Side-chain edits to a nanobody modelled against ribosomal protein uL29

The starting design was a 125-residue nanobody (VHH) that sat against a largely helical face of large ribosomal subunit protein uL29, mainly through its CDR2 and CDR3 loops. All structures and binding effects described here are computational predictions, not measurements.

Target: MTAKELRKMSREEREKLLSELRFELIRLRGLLASGSPIENPARLREVKKAIARILTINREESLKSR

Starting design: QVQLVESGGGSVQAGGSLRLSCVASGDTLSIRALGWFRQAPGKEREGVAALRVRSGLTYYADSVKGRFTVSLDNAKNTVYLQMNSLKPEDTALYYCAAAIFLPLSPLDESEYNYWGQGTQVTVSA

Structure prediction before any mutation:
Amino acid sequence: MTAKELRKMSREEREKLLSELRFELIRLRGLLASGSPIENPARLREVKKAIARILTINREESLKSR
Amino acid sequence: QVQLVESGGGSVQAGGSLRLSCVASGDTLSIRALGWFRQAPGKEREGVAALRVRSGLTYYADSVKGRFTVSLDNAKNTVYLQMNSLKPEDTALYYCAAAIFLPLSPLDESEYNYWGQGTQVTVSA
Repeated sequence: MTAKELRKMSREEREKLLSELRFELIRLRGLLASGSPIENPARLREVKKAIARILTINREESLKSR
Repeated sequence: QVQLVESGGGSVQAGGSLRLSCVASGDTLSIRALGWFRQAPGKEREGVAALRVRSGLTYYADSVKGRFTVSLDNAKNTVYLQMNSLKPEDTALYYCAAAIFLPLSPLDESEYNYWGQGTQVTVSA
């Protein structure tokens, strides 16, 4: 998911997606800790990247509204 | 394992409406997203609409925004695609798909693990 796509979303939509990604992160970490296979081993890293991008965009929006 | 069965396809004149249904069965609790894709003859399959199950967020291709609506009935494990103001360009085989990992690009077919057989939609001028 690109920063351009995320910026097109409303703040409310990004917060919903952020919540969903945090649940996904917990699930992926649990699967790895139990030794369960994850089809794409880079998946955990991509979820972390998406979370970080949302937080950065949200912070940028807050700074611009000052 | 997830099984998906589409229905509701058919022939309609331009300007008409159809509602597609897709019933999911099997390990439905693992589904993180449901999507509708379409493939016209001689073209690559493309994402049309998608829904993230937990958040309810929806996504649409630009070509269908305002005309198509994706929705989910959790009690029936059924995702719908309401197609209004149909155009001849909407003629395609429509597929239902399920992702068991949360898609980062909800209209990208590579994110989806399980696929239905497809249902034909034909829109005449």

Numbering runs sequentially along each chain and follows no antibody scheme. The binder's CDR2 lay along the target helix from Glu13 to Phe23, clustering around Glu20. CDR3 reached from that helix across to target Arg43 and Glu46, while CDR1 met target Glu24 and Arg27. Every edit was made to the binder, on the running best.

Round 1 tested R32Q/V53I. Arg32 in CDR1 had formed a salt bridge with target Glu24 but also lay against the positively charged Arg27, and Val53 in CDR2 had grazed target Glu20. Predicted binding surpassed that of the starting design, and both edits were carried forward. Gln32 still rested on target Arg27, and Ile53 remained peripheral. Relief of charge repulsion may have outweighed the lost salt bridge, although neither edit was tested alone.

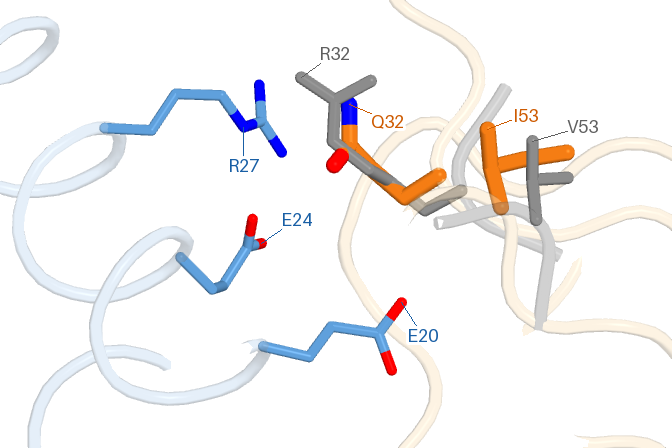
R32Q/V53I near target Glu20, Glu24 and Arg27, with old side chains in gray, new ones in orange and target residues in blue. These views use one predicted model apiece and draw its polar contacts as dashes; only those that persist from model to model count as bonds in the text.

Round 2 tried Q32Y/I100L. Gln32 had leaned on target Arg27, to which Ile100 in CDR3 made a backbone hydrogen bond. On this prediction, the pair would make binding much weaker. Tyr32 hardly reached Arg27, Leu100 had no lasting contact, and CDR2 lost its backbone bonds to target Glu20. Such distant losses suggested that the whole binder had shifted.

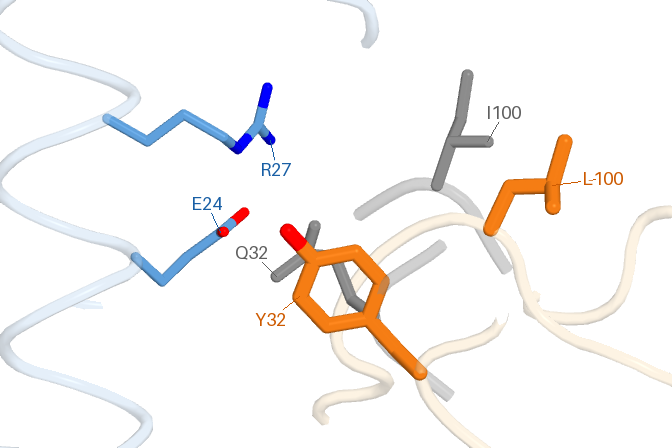
Q32Y/I100L beside target Glu24 and Arg27.

Round 3 introduced I100V/F101I, changing the residue bonded to target Arg27 and its neighbor, whose ring lay against target Leu28, Ile38 and Arg43. Predicted binding went down sharply. Val100 disengaged, Ile101 only skimmed the surface, and the CDR2 backbone bonds to target Glu20 again disappeared. The smaller side chains probably could not hold CDR3 in place.

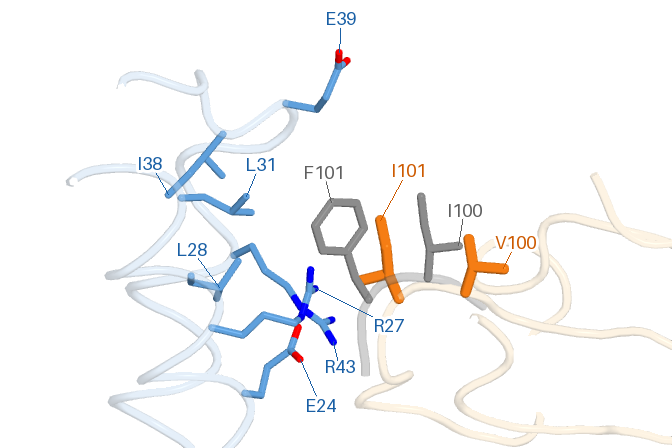
I100V/F101I with target Arg27, Leu28, Ile38 and Arg43.

Round 4 combined L57R/P103G. Leu57 in CDR2 had covered target Glu13, Lys16 and Leu17, while Pro103 in CDR3 had brushed target Arg43. Computed binding trailed far behind that of the running best. No reliable binding arrangement emerged, so contacts offered no explanation. A positive charge near target Lys16 and a more flexible CDR3 were both plausible causes.

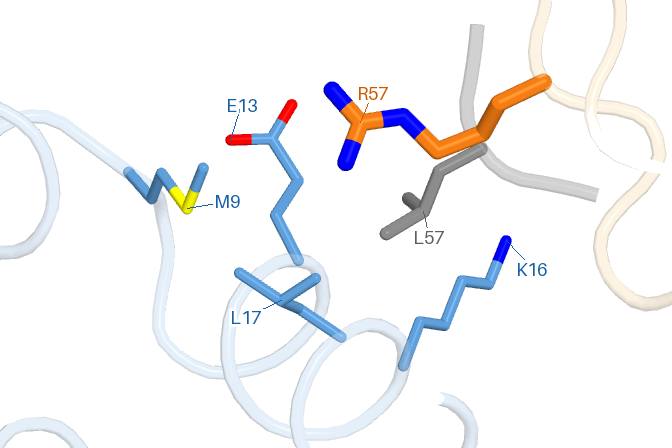
L57R near target Met9, Glu13, Lys16 and Leu17.

Round 5 made the single edit L104M in CDR3, where leucine had touched target Met1 and Glu46. The model indicated stronger binding, and the variant became the running best. Met104 had the same partners, so the contacts did not explain the gain. Its longer, unbranched side chain may have fitted this partly nonpolar surface more closely.

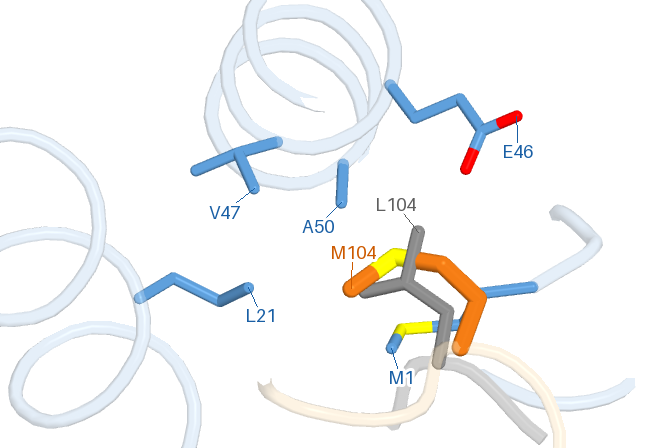
L104M among target Met1, Leu21, Glu46, Val47 and Ala50.

Round 6 tested R54P. Arg54 in CDR2 had rested on target Glu20 and Phe23, with a backbone hydrogen bond to Glu20, and had lain close to the like-charged Arg27. Predicted binding fell steeply. The binder could not be placed with confidence. Proline has no backbone NH and restricts loop shape, either of which could have disrupted the hold on Glu20.

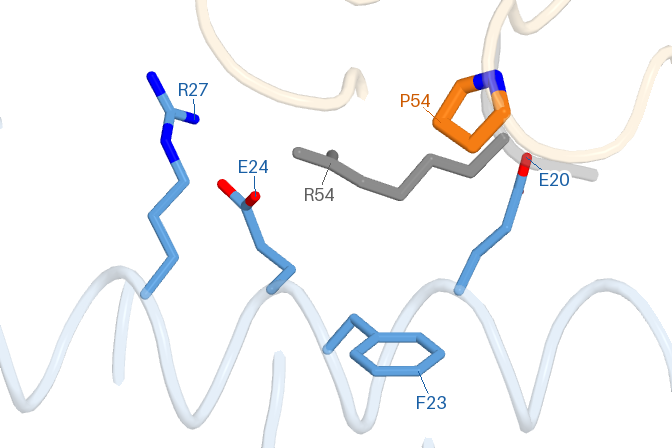
R54P facing target Glu20, Phe23, Glu24 and Arg27.

Round 7 tried R54S, replacing the same arginine on target Glu20 and Phe23. The variant's modelled binding fell well short of that of the running best. Ser54 still touched Glu20 but lost the backbone bond and Phe23, and CDR3 contacts were reshuffled. Serine was probably too short for the site, and removing the charge near target Arg27 did not compensate.

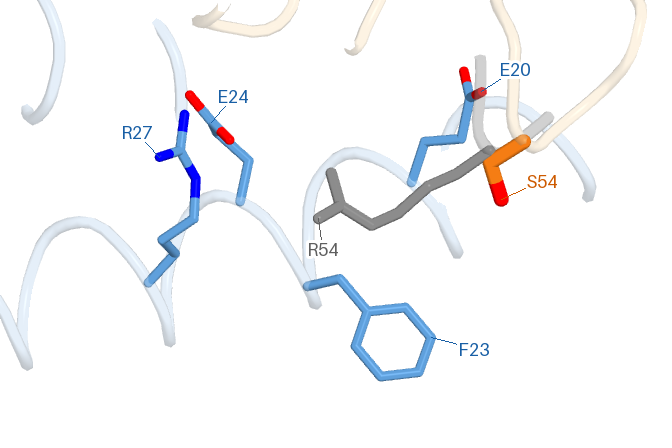
R54S with target Glu20, Phe23, Glu24 and Arg27.

Round 8 paired R54K/E111V, changing that arginine along with Glu111 in CDR3, which had formed a salt bridge with target Arg43. These edits were predicted to make binding much weaker. Lys54 reached target Glu20 and Phe23 without the backbone bond, Val111 made no stable contact, and binder Phe101 left target Leu28 and Ile38. Both loops appeared to have loosened.

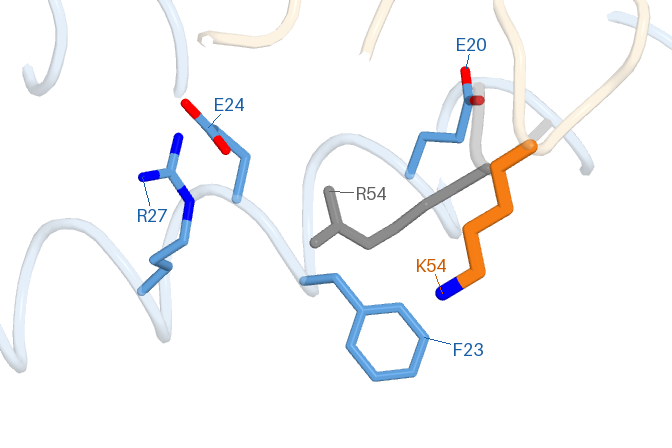
R54K alongside target Glu20, Phe23, Glu24 and Arg27.

Round 9 introduced R52Y/S55D in CDR2. Arg52 had lain against target Leu17 and Glu20. Ser55 had touched target Lys16 and bonded to Glu20 through both backbone and side chain. Computed binding dropped markedly. Tyr52 kept the packing, but Asp55 put a negative charge beside Glu20, and binder Arg54 traded its backbone bond for a salt bridge to Glu20 and a hydrogen bond to target Ser19. The loop had likely become too acidic for this glutamate.

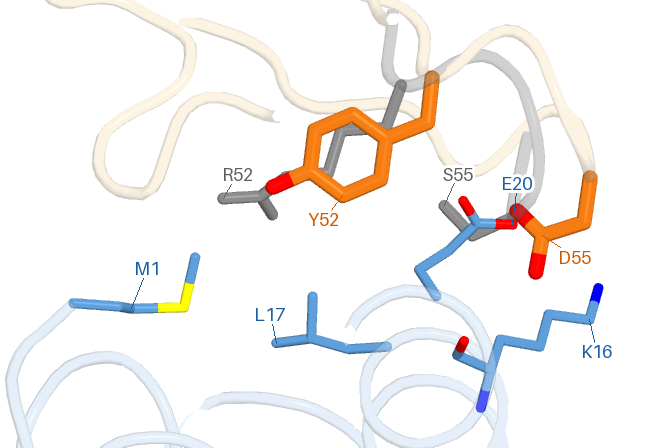
R52Y/S55D near target Lys16, Leu17 and Glu20.

Round 10 tested L57N/L102Q. Leu57 had covered target Glu13, Lys16 and Leu17. Leu102 in CDR3 had contacted target Glu20, Leu21 and Glu24, with backbone bonds to Glu24 and Arg43. Predicted binding resembled that of the running best, which stayed in place. Gln102 kept those backbone bonds, Asn57 hydrogen-bonded to Glu20, and binder Arg54 again exchanged its backbone bond for a salt bridge. New polar contacts may have offset the lost nonpolar packing.

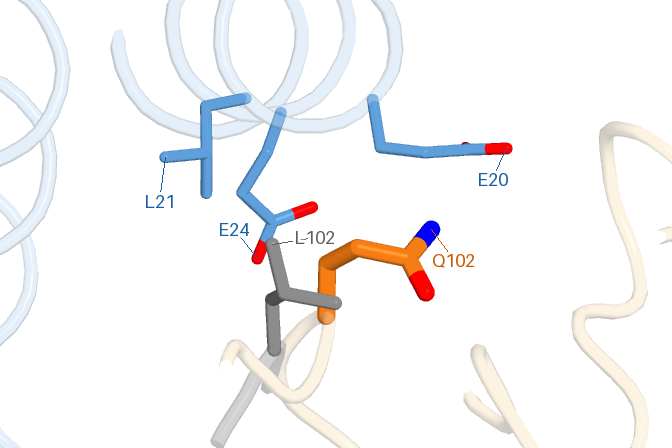
L102Q beside target Glu20, Leu21 and Glu24.

Round 11 tried R54E/S55F, replacing both CDR2 residues whose backbones bonded to target Glu20. On this prediction, binding would be far weaker. The model settled on no dependable arrangement. A negative charge near Glu20 and a bulky ring in place of serine could each have prevented a close approach.

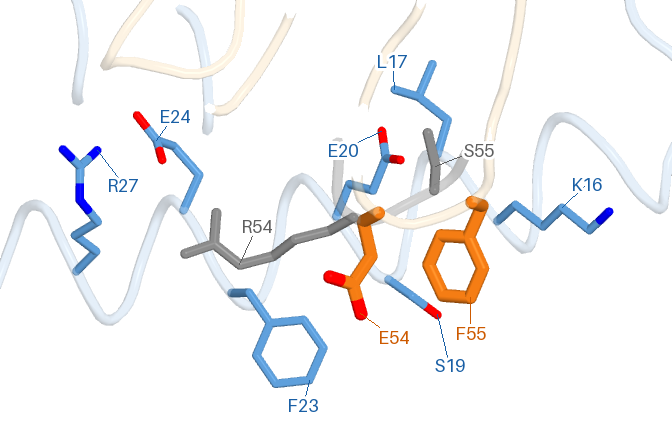
R54E/S55F along the target helix from Lys16 to Arg27.

Round 12 tested R54K alone, at the position resting on target Glu20 and Phe23. Predicted binding went down, though less than in round 8. Lys54 kept both partners and the backbone bond, so the contacts did not account for the decline. Arginine's broad, flat guanidinium group may have suited this surface better. The milder loss also suggested that E111V had added a cost in round 8.

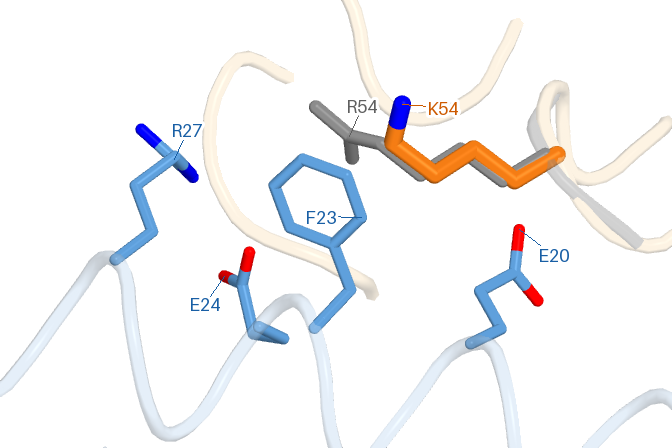
R54K on its own, with target Glu20, Phe23, Glu24 and Arg27.

Round 13 combined R52H/S55R. Arg52 had touched target Leu17 and Glu20, and Ser55 had touched Lys16 and bonded to Glu20. Modelled binding lagged far behind that of the running best. His52 hydrogen-bonded to Glu20 but left Leu17, Arg55 bonded to target Ser19, and binder Arg54 lost its backbone bond. The new bonds apparently could not replace the original fit.

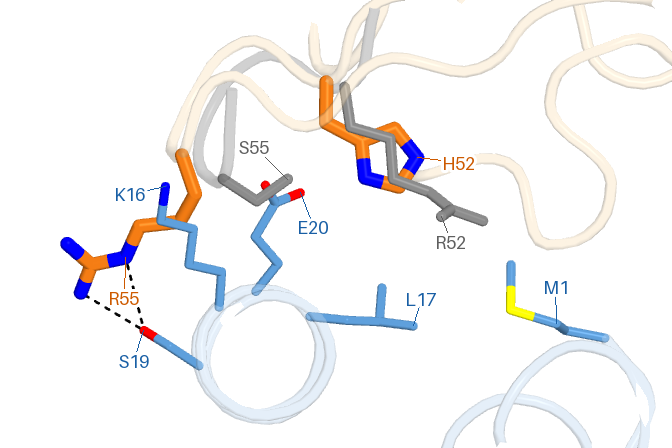
R52H/S55R near target Lys16, Leu17, Ser19 and Glu20.

Round 14 made the edit F101Y, adding a hydroxyl to the ring that lay on target Leu28, Ile38 and Arg43. The edit was predicted to weaken binding. Tyr101 kept the same partners, leaving no evident cause in the contacts. The hydroxyl may have been partly buried without a hydrogen-bonding partner.

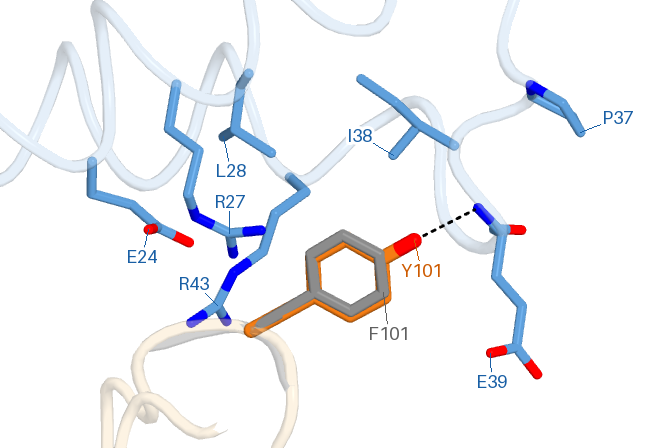
F101Y among target Leu28, Pro37, Ile38 and Arg43.

Round 15 tested R54K/S55A, changing the arginine on target Glu20 and Phe23 and the serine bonded to Glu20. Computed binding declined sharply. Ala55 kept its backbone bond but had no hydroxyl to offer, while Lys54 lost its own backbone bond and Phe23. Because R54K alone had cost less, the serine hydroxyl probably helped secure the loop.

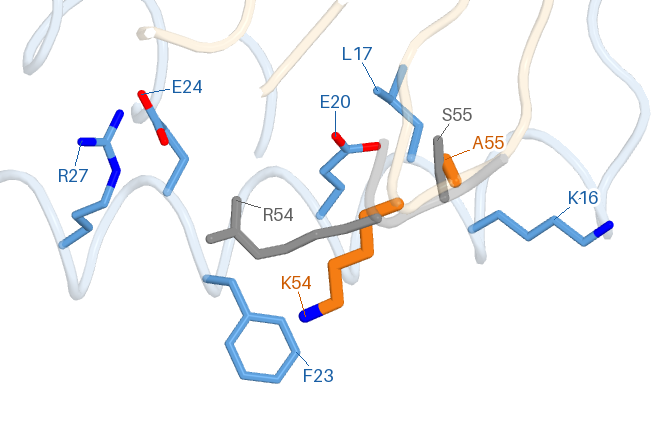
R54K/S55A with target Lys16, Glu20 and Phe23.

Round 16 tried F101T, replacing the ring on target Leu28, Ile38 and Arg43. Predicted binding was far below that of the running best. Thr101 only grazed Arg43, binder Gln32 left target Arg27, and CDR2 lost its backbone bonds to target Glu20. The ring thus seemed to position the whole interface.

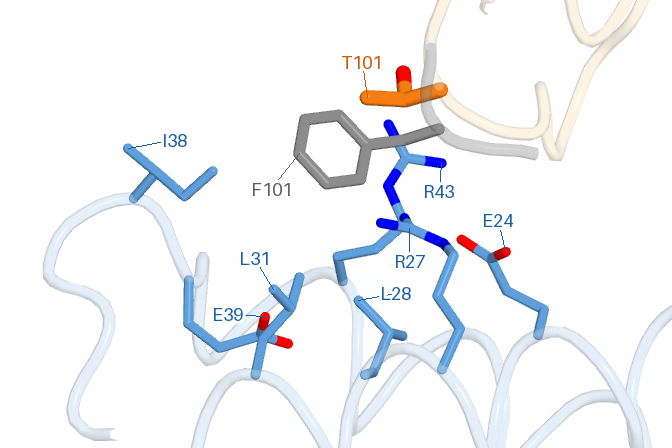
F101T near target Arg27, Leu28, Ile38 and Arg43.

Round 17 introduced L102V/N113D in CDR3. Leu102 had contacted target Glu20, Leu21 and Glu24, with backbone bonds to Glu24 and Arg43, while Asn113 had only brushed target Glu39. The pair was expected to strengthen binding and was carried forward. Val102 kept its packing on Glu20 and Glu24 and its backbone bond to Glu24. Asp113 had no persistent contact, and binder Glu111 lost its salt bridge to Arg43. The contacts did not explain the gain, and neither edit could be credited separately.

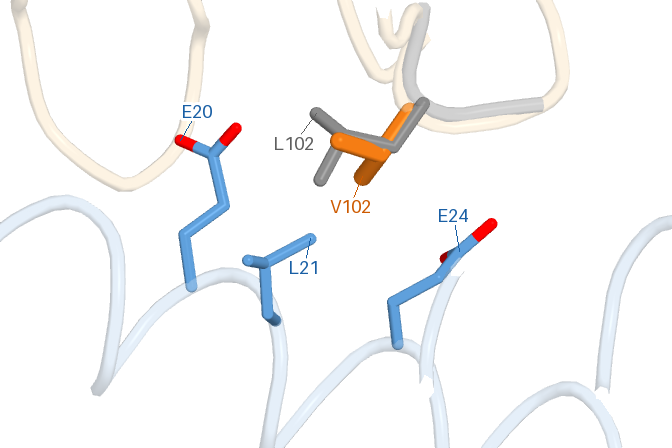
L102V beside target Glu20, Leu21 and Glu24.

Round 18 tested F101Q/V102N. Phe101 had rested on target Leu28 and Arg43, and Val102 on Glu20 and Glu24. Predicted binding went down steeply. Gln101 made only glancing contacts, Asn102 bonded to Glu20 and Arg43 but left Glu24, and the CDR2 hold on Glu20 loosened. Loss of the ring was a likely contributor, given round 16.

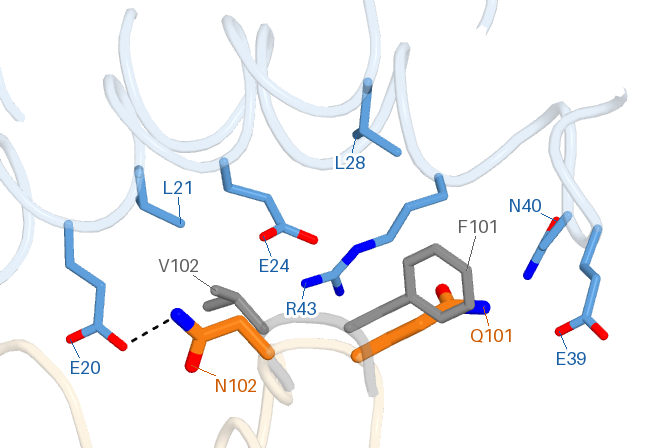
F101Q/V102N with target Glu20, Glu24, Leu28 and Arg43.

The best design overall came from round 17 and carried R32Q/V53I/L102V/L104M/N113D. It was predicted to bind far better than the starting design, and its interface was modelled with confidence.

Final design: QVQLVESGGGSVQAGGSLRLSCVASGDTLSIQALGWFRQAPGKEREGVAALRIRSGLTYYADSVKGRFTVSLDNAKNTVYLQMNSLKPEDTALYYCAAAIFVPMSPLDESEYDYWGQGTQVTVSA

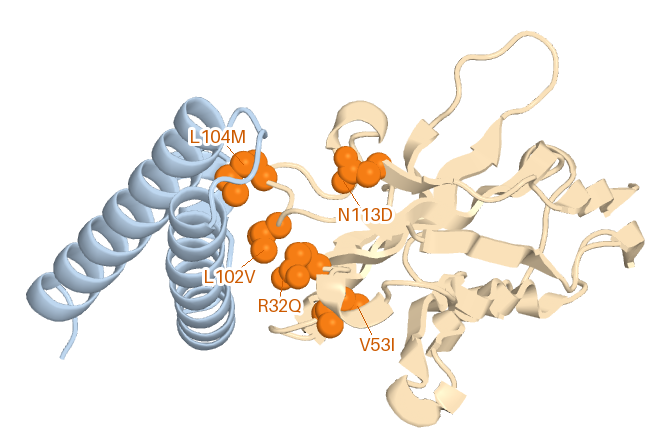
The whole final complex, with the target in pale blue, the binder in pale orange and side chains that differ from the start as orange spheres.

The predictions favored a binder that gripped target Glu20 with three CDR2 residues: Arg52 for a salt bridge and packing on target Leu17, Arg54 for a backbone bond and packing on target Phe23, and a small, hydroxyl-bearing Ser55. In CDR3 they favored phenylalanine at 101 against target Leu28 and Arg43, flanked by Ile100 and Val102, whose backbones bonded to target Arg27 and Glu24. Flexible, nonpolar methionine suited position 104 near target Met1 and Glu46. Neutral Gln32 beside target Arg27 was also favored, although its benefit, like that of Val102, appeared only in a paired edit.

The predictions argued against replacing binder Arg54 or Phe101, even with lysine or tyrosine respectively, and against variants with acidic or bulky residues at 55. Close fit and backbone hydrogen bonding appeared to matter more than extra polar contacts, since both salt bridges of the starting design were lost in rounds that improved predicted binding.